# Side-chain changes in a minibinder against a DUF2057 protein

The binder covers an exposed β-strand and its neighboring loops on a DUF2057 domain-containing protein from Aeromonadales. The strand offers backbone hydrogen bonds, with valines on one face and charged side chains on the other, while the loops add small hydrophobic and polar patches.

Target sequence: MKLRVTLAALAAAGLCFGATAATFEAEQPYQIFLVNGEKTANTITKNIHKVTLNEGKNQLAIGYTNDYSNRSEVRVLNGEPVIIELDNVPADAELTIEYNKPLNYQLARQFLREQAAQLTVVDKRTGQPVDAELSTIPMPAGLDTAGGIQQHLKESRQAFNGRTEAAVAAAQEKFGDAVVDADAMEMLQHWWNAADADTRRAFQIWAIQQQ

Starting binder, 73 residues: MNWEEVFTKEEIMEAYREYRGNERKFYRFLAFVARARIGKGGFKISREDAEKMLESLKRFAKRIIKEVLEEEQ

Backbone model:
């Protein structure tokens, strides 16, 4: 199952035809929990370090975990998840993170307090930084770190909205420029407020039938 | 330590199947995952307490493995 599991992880965001897909790689001690709102791994025996990205907008969630044990103590550091927003990923980009890797426990603790300010996303092919917005979120409670990150992003209105953008585009094609870029609730409220009385009545009848 | 708050049965069995035939590697892996999960901002204990914790974890994992394998019969 060894090679197949690795290939499945690489194909999580899409099919690997023609080798034109953009990628993001995070070396240990980082792992990738989410790409575009979806979990990267289903098992605790595998950490994912490389994913496929879409051209354009992407969202990643990554986390730092490292062992700094010595002869007298067991010491592990587990950093708050980092959310990386990428707006304009080229189709063939090979992205990674760069930072001054902390040499010891004390430096790692210091690094993790200011983690988002100390990471740079770069394209490995050019060596150049790419525009990225990085922030941290509180360490999620519970066993499922990736699921906890998903939940936090939803509750804070930071969830990746690829389907909302598609719905907005379809609505714009059908209904013109009144459409705004928003989540589903905001879009529903916008159209309700813009609708005339007859349209509101028709929607209410339709909604009752969906029960 | 309440190990049911740290691991699901499914996670224990997944690791068990992955490391079958290498008991030392299996427990070392579980211990590392436990330390990362318990220490959400960091985990630090003496080596003596870490060994006691490892013995507790081993007992828990053995119980789960036995229970699951008996249910599959």
């Amino acid at each position: 199952m060894k090679l197949r599991v690795t290939l499945a992880a690489l194909a999580a965001a899409g099919l690997c035809f023609g080798a034109t897909a953009a990628t993001f790689e995070a070396e240990q001690p980082y792992q990738i929990f989410l790409v575009n709102g979806e979990k990267t791994a289903n098992t605790i025996t595998k950490n994912i370090h490389k994913v496929t990205l879409n051209e354009g907008k992407n969202q990643l969630a990554i986390g730092y975990t490292n062992d700094y044990s010595n002869r007298s103590e067991v010491r592990v550091l587990n950093g708050e998840p980092v959310i990386i927003e990428l707006d304009n990923v080229p189709a063939d980009a090979e992205l990674t993170i760069e930072y001054n890797k902390p040499l010891n426990y004390q430096l790692a603790r210091q690094f993790l307090r200011e983690q988002a300010a100390q990471l740079t996303v770069v394209d490995k092919r050019t060596g150049q930084p790419v525009d990225a917005e990085l922030s941290t979120i509180p360490m999620p409670a519970g066993l499922d770190t990736a699921g906890g990150i998903q939940q936090h992003l939803k509750e804070s209105r930071q969830a990746f909205n690829g389907r909302t953008e598609a719905a907005v585009a379809a609505a714009q094609e059908k209904f013109g420029d009144a459409v705004v870029d928003a989540d589903a609730m905001e879009m529903l409220q916008h159209w309700w407020n813009a609708a005339d009385a007859d349209t509101r009545r028709a929607f209410q009848i339709w909604a009752i039938q969906q029960q | 330590m309440n190990w049911e708050e740290v691991f699901t049965k499914e996670e224990i069995m997944e690791a068990y199947r992955e490391y079958r035939g290498n008991e030392r590697k299996f427990y070392r892996f579980l211990a590392f995952v436990a330390r990362a999960r318990i220490g959400k901002g960091g985990f630090k204990i003496s080596r003596e307490d870490a060994e006691k914790m490892l013995e507790s974890l081993k007992r828990f994992a053995k119980r789960i493995i036995k229970e699951v394998l008996e249910e599959e019969q």

The binder's short strand pairs with target Val74 and Val76. Its first two helices meet the target loop Thr43–Thr45, the end of helix 2 reaches target Leu143, and helix 3 begins beside target Asn70–Ser72. All structures and effects on binding described here are computational predictions, not measurements.

## E18Y+R20L+I45A

E18Y+R20L+I45A is predicted to bind far better than the start and becomes the running best. In binder helix 1, Tyr18 rests on target Thr45 as the glutamate did, and loop position 20 makes no lasting contact with either side chain. Binder Ala45 keeps the strand's backbone hydrogen bond to target Val74.

Elsewhere, binder Phe7, Glu14 and Val33 gain packing on target Ile44. Better burial of that hydrophobic side chain may explain the gain, but this mutant cannot show which change is responsible.

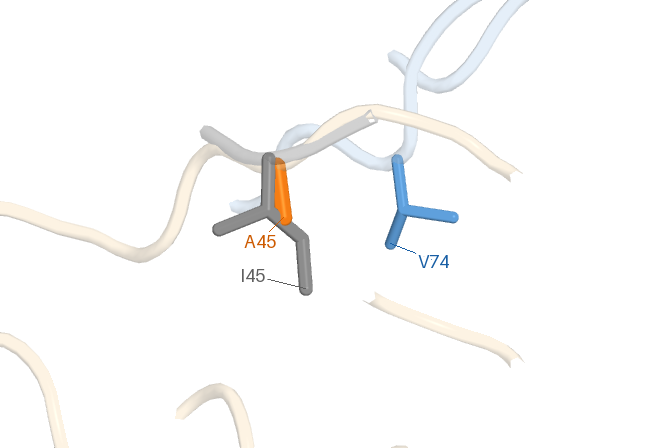
I45A beside target Val74, with the old side chain in gray, the new one in orange and the target in blue. In every panel, a dashed line is a polar contact in that particular model; the text goes by what most predictions agree on, which may be fewer bonds.

## K44L

The calculation strongly disfavors K44L, so it is dropped. Lys44, on the binder strand, lies against target Glu73 and Arg75, whereas the leucine mutant cannot be placed reliably on the target. A branched, purely nonpolar side chain may be a poor partner for this charged face.

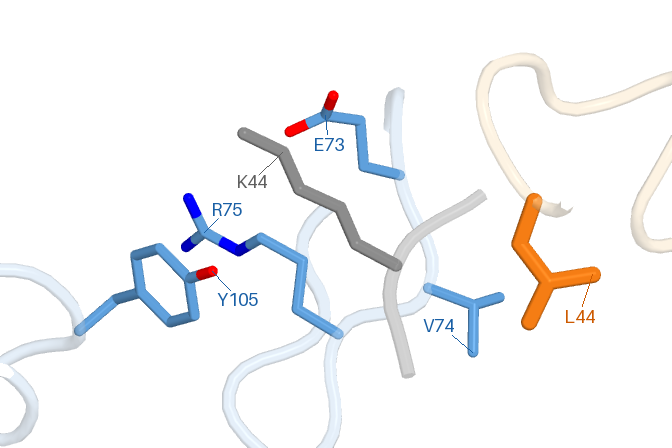
K44L laid onto the earlier design's pose, near target Glu73, Val74, Arg75 and Tyr105.

## R35Y+A36V

With R35Y+A36V, the modelled interaction gets stronger, and both helix 2 changes enter the running best. Binder Tyr35 covers target Val74 and Val76 as arginine did, and an aromatic ring plausibly suits these nonpolar residues better. Binder Val36 loses alanine's backbone hydrogen bond to target Asn78 and only grazes Thr65, Val76 and Asn78. The two changes need not both be helping.

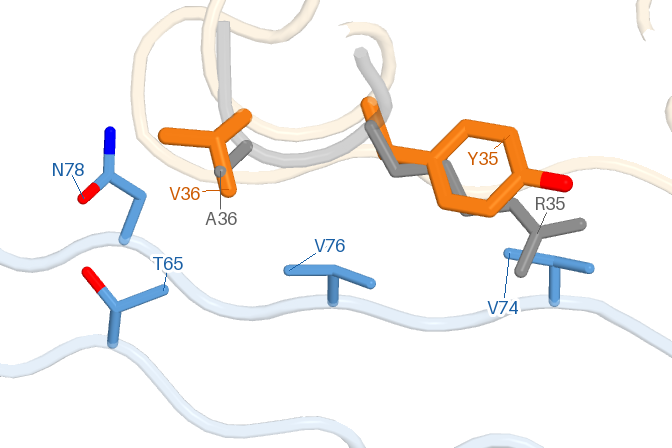
R35Y+A36V with target Thr65, Val74, Val76 and Asn78.

## E14T+K44V+A45Y

E14T+K44V+A45Y is predicted to bind much worse and is set aside. Binder Glu14, in helix 1, touches target Thr43 and Ile44 and hydrogen-bonds to the Ile44 backbone; the shorter threonine keeps only the Ile44 packing. On the binder strand, Val44 still meets target Glu73 and Arg75, and Tyr45 still pairs with Val74. Lost reach at 14, lost polarity at 44 or added bulk at 45 could each contribute.

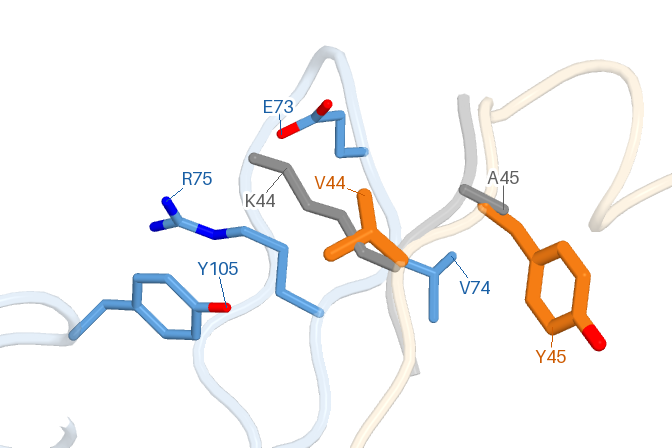
K44V+A45Y with target Glu73, Val74, Arg75 and Tyr105.

## E5I+F43Y+R47E

The modelled interaction becomes far weaker with E5I+F43Y+R47E, and the running best stands. Beforehand, binder Glu5 brushes target Leu143, and binder Phe43 lies on target Val74 while pairing with Val76. Binder Arg47, in helix 3, hydrogen-bonds to the backbones of target Asn70 and Ser72 and runs along Ser72–Val74.

The mutant has no dependable bound arrangement. Repulsion between binder Glu47 and target Glu73 is one possible cause, though the changes are not separated.

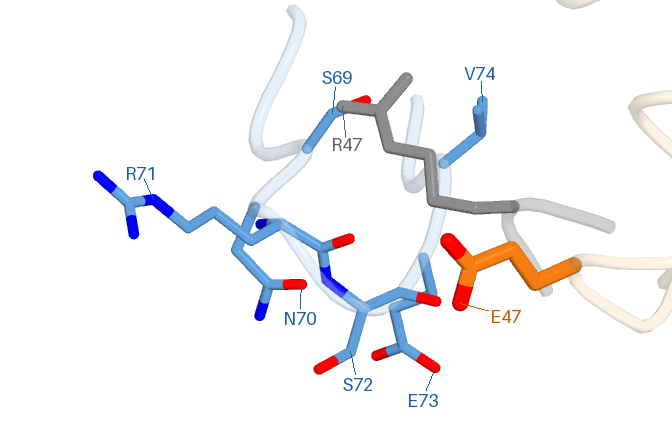
R47E superimposed on the earlier design's pose, beside target Ser69 through Val74.

## F29L+R47E

F29L+R47E is heavily disfavored by the calculation and is discarded. Its placement is too uncertain to assign new contacts. Binder Phe29, in helix 2, normally covers target Ile44 and Thr45, and leucine would offer less surface there. Two poor mutants now share R47E, which casts suspicion on an acid near target Glu73 without clearing F29L.

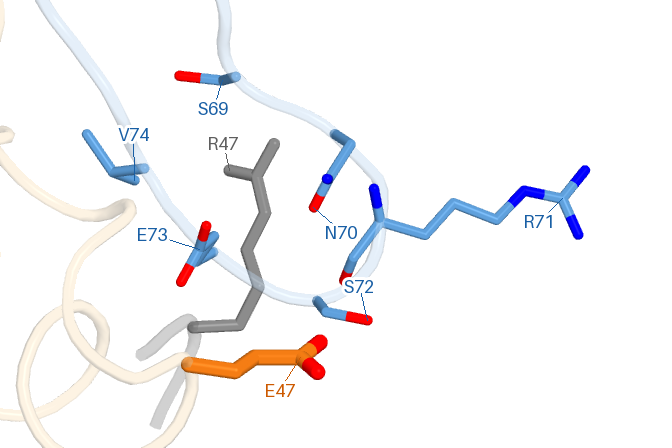
R47E from F29L+R47E, laid onto the earlier design's pose beside target Ser69 through Val74.

## Y18E

Y18E leaves predicted binding about the same, so the running best keeps Tyr18. Either side chain sits against target Thr45, and binder Val36 picks up a contact with target Asn78. Undoing one change helps to dissect a combination: the first mutant's gain probably owes more to R20L, I45A or both.

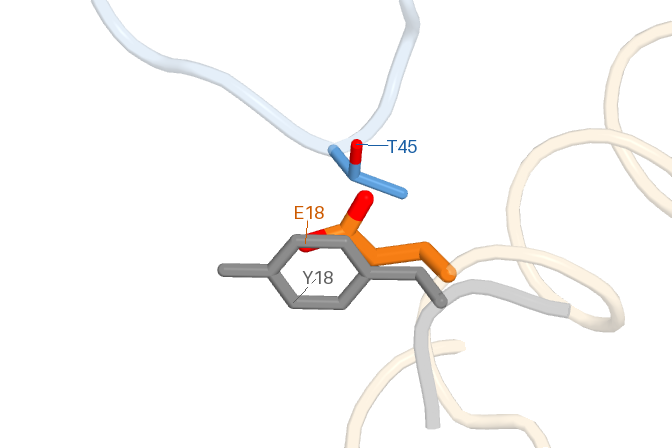
Y18E next to target Thr45.

## E5D+R47Y

The calculation is largely indifferent to E5D+R47Y, which is not adopted. Binder loop residue Asp5 skims target Leu143, as glutamate did. Binder Tyr47 preserves arginine's hydrogen bonds to target Asn70 and Ser72 and extends the packing to Arg71. Binder Glu14 also gains hydrogen bonds to target Thr43 and Thr45. Position 47 apparently needs no positive charge if a large side chain can follow the target loop and bond to it.

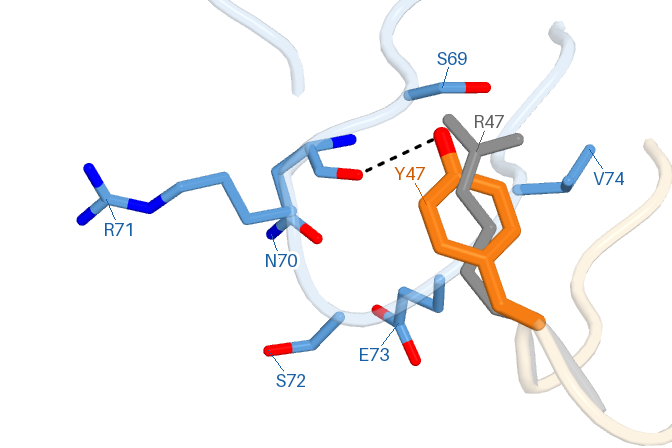
R47Y alongside target Ser69 through Val74.

## A15T+R47Y+A50V

A15T+R47Y+A50V is predicted to bind about as well as the running best, which stays in place. In binder helix 1, Thr15 settles against target Thr45, which alanine hardly reached. Binder Tyr47 again adds target Arg71 to the contacts arginine made, and binder Phe32 gains target Asp67. In helix 3, however, binder Val50 touches target Val74 less than alanine did. These shifts may cancel or may simply matter little.

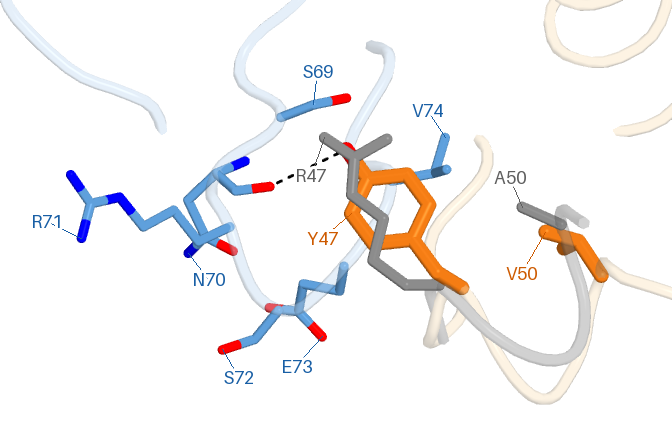
R47Y+A50V alongside target Ser69 through Val74.

## Y18H+Y35M+R37Y

With Y18H+Y35M+R37Y, the modelled interaction weakens sharply, and none of the changes is kept. Binder His18 retains the contact with target Thr45, and Met35 those with target Val74 and Val76. At the end of binder helix 2, Tyr37 touches target Gly142 as well as Leu143, arginine's partner. Binder Val33 meanwhile loses target Ile44, suggesting that the helix sits differently.

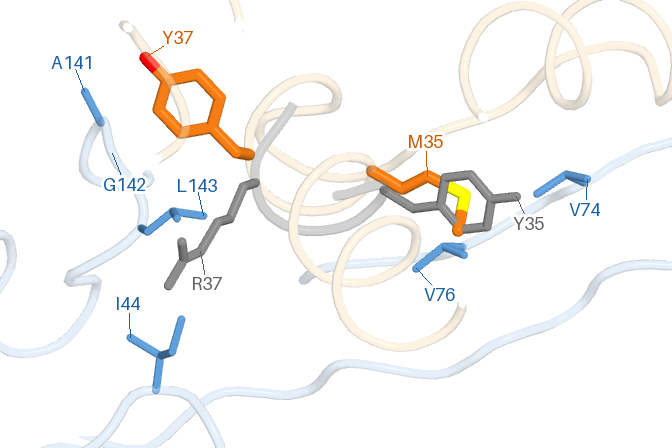
Y35M+R37Y with target Ile44, Val74, Val76 and Ala141 through Leu143.

## F7Y+R37G

F7Y+R37G is predicted to bind worse and is left behind. Binder loop residue Tyr7 stays on target Ile44, like the phenylalanine before it, but Gly37 gives up arginine's contact with target Leu143. New hydrogen bonds from binder Glu14 to target Thr43 and Thr45 do not compensate. Glycine removes packing and tends to destabilize helices, making it a plausible cause, although the added hydroxyl at 7 could also carry a cost.

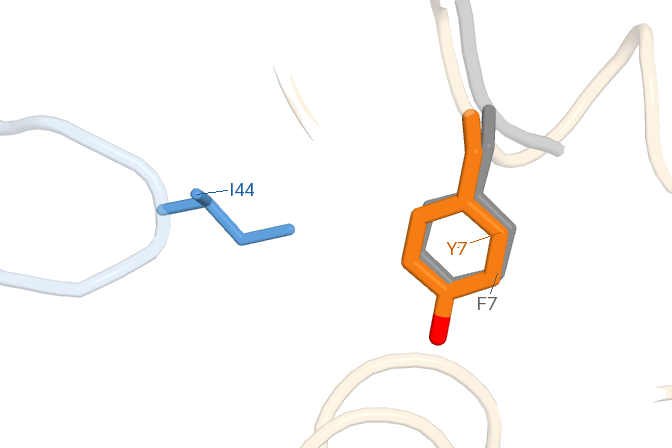
F7Y next to target Ile44.

## F43Y

F43Y makes little difference to the calculation, and the binder keeps Phe43. Both rings lie on target Val74, and the backbone pairing with target Val76 persists. Since the hydroxyl is tolerated alone, the loss with E5I+F43Y+R47E more likely comes from the other changes.

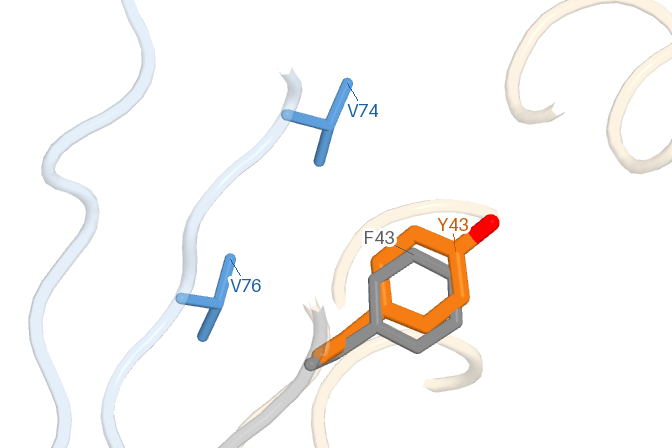
F43Y with target Val74 and Val76.

## G41F

With G41F, the modelled interaction holds roughly steady, so the change is not carried forward. This binder loop position keeps its backbone hydrogen bond to target Asn78, and the new ring reaches target Glu80 and Met139. Extra contact need not improve predicted binding; here it may be offset by the loss of glycine's backbone freedom.

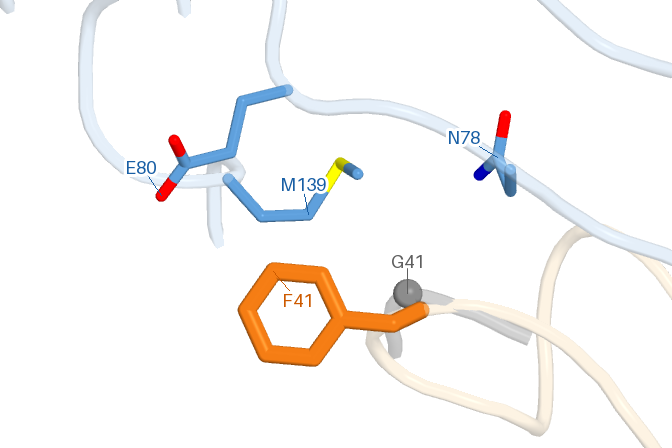
G41F with target Asn78, Glu80 and Met139.

## R37Y

R37Y alone is strongly disfavored by the calculation, and binder Arg37 stays. Tyrosine adds target Gly142 to the existing Leu143 contact, and binder Val36 gains target Asn78. More tellingly, binder Phe7 and Val33 both leave target Ile44 for Leu143. The ring seems to rearrange the hydrophobic cluster at the expense of target Ile44. This change could by itself account for the loss with Y18H+Y35M+R37Y.

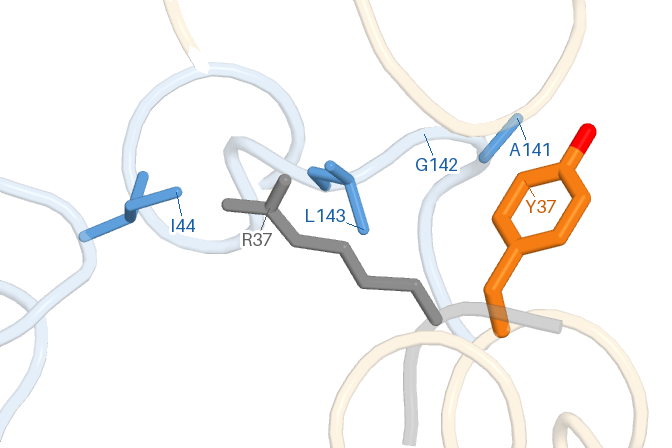
R37Y with target Ile44, Ala141, Gly142 and Leu143.

## V36A

V36A is favored by the calculation and gives a new running best. Where valine made only glancing contacts, binder Ala36 restores the backbone hydrogen bond to target Asn78, probably because the smaller side chain lets the helix approach. Binder Glu14 gains hydrogen bonds to target Thr43 and Thr45, while binder Phe32 loses target Thr65.

This reversal also resolves R35Y+A36V: the tyrosine supplies the predicted gain, and the valine holds it back.

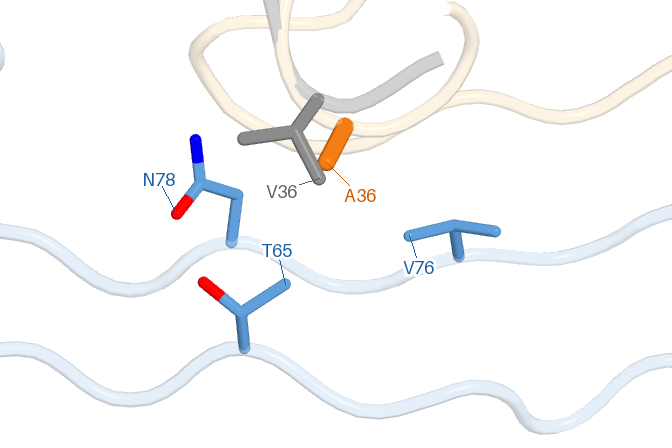
V36A with target Thr65, Val76 and Asn78.

## V6Y+K44Y

Predicted binding is essentially unchanged by V6Y+K44Y, and neither change is retained. Binder loop position 6 scarcely reaches target Leu143 with either residue. Binder Tyr44 lies across target Glu73 and Arg75, as lysine did, and adds a hydrogen bond to Glu73. Set beside the leucine and valine mutants, this suggests that the position needs reach and a polar tip more than a charge.

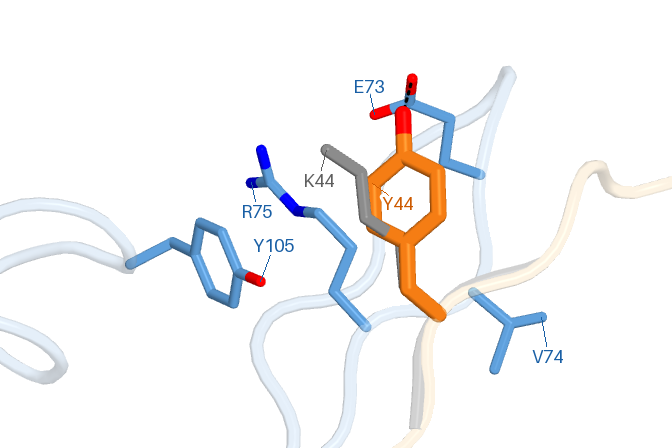
K44Y with target Glu73, Val74, Arg75 and Tyr105.

## Y35W

Y35W weakens the modelled interaction, so binder Tyr35 remains. Tryptophan covers the same target residues, Val74 and Val76, so the contacts do not explain the loss. Its larger ring system may fit this small patch less neatly.

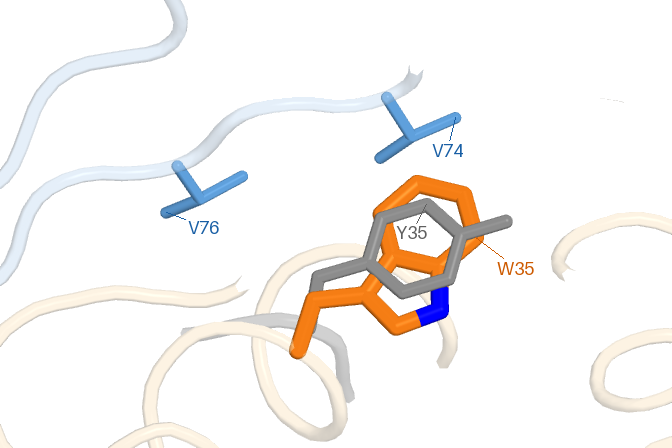
Y35W with target Val74 and Val76.

## The resulting design

The best design overall carries E18Y+R20L+R35Y+I45A. It is predicted to bind far better than the start, and its interface is modelled with confidence.

Final sequence: MNWEEVFTKEEIMEAYRYYLGNERKFYRFLAFVAYARIGKGGFKASREDAEKMLESLKRFAKRIIKEVLEEEQ

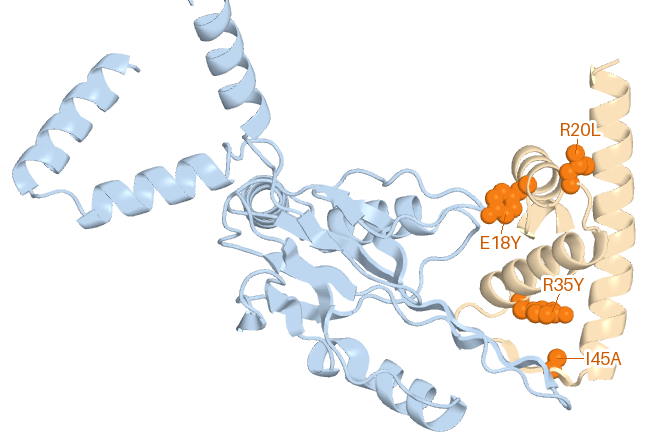
The whole final complex, with the target in pale blue, the binder in pale orange and the side chains that differ from the start as orange spheres.

## What this target wants from a binder

The predictions favor a binder strand that pairs with target Val74 and Val76 through positions 43 and 45. Phenylalanine or tyrosine serves at 43, and alanine suits 45, though its contribution is not separated from that of Leu20. From helix 2, tyrosine at 35 is preferred over arginine or tryptophan for covering the target valines, and a small alanine at 36 permits the backbone bond to target Asn78.

They also favor enclosing target Ile44 with binder Phe7, Phe29 and Val33, while binder Glu14 bonds to the flanking threonines. Arginine is the preferred residue tried at binder position 37, even though it is not among the final design's steady contacts. Binder positions 44 and 47 accept long side chains with polar tips: lysine or tyrosine at 44, and arginine or tyrosine at 47.

The clearest things to avoid in the binder are leucine at 44, tyrosine at 37, tryptophan at 35 and valine at 36. Glutamate at 47, glycine at 37 and valine at 44 also look unfavorable, but that evidence comes only from combined changes.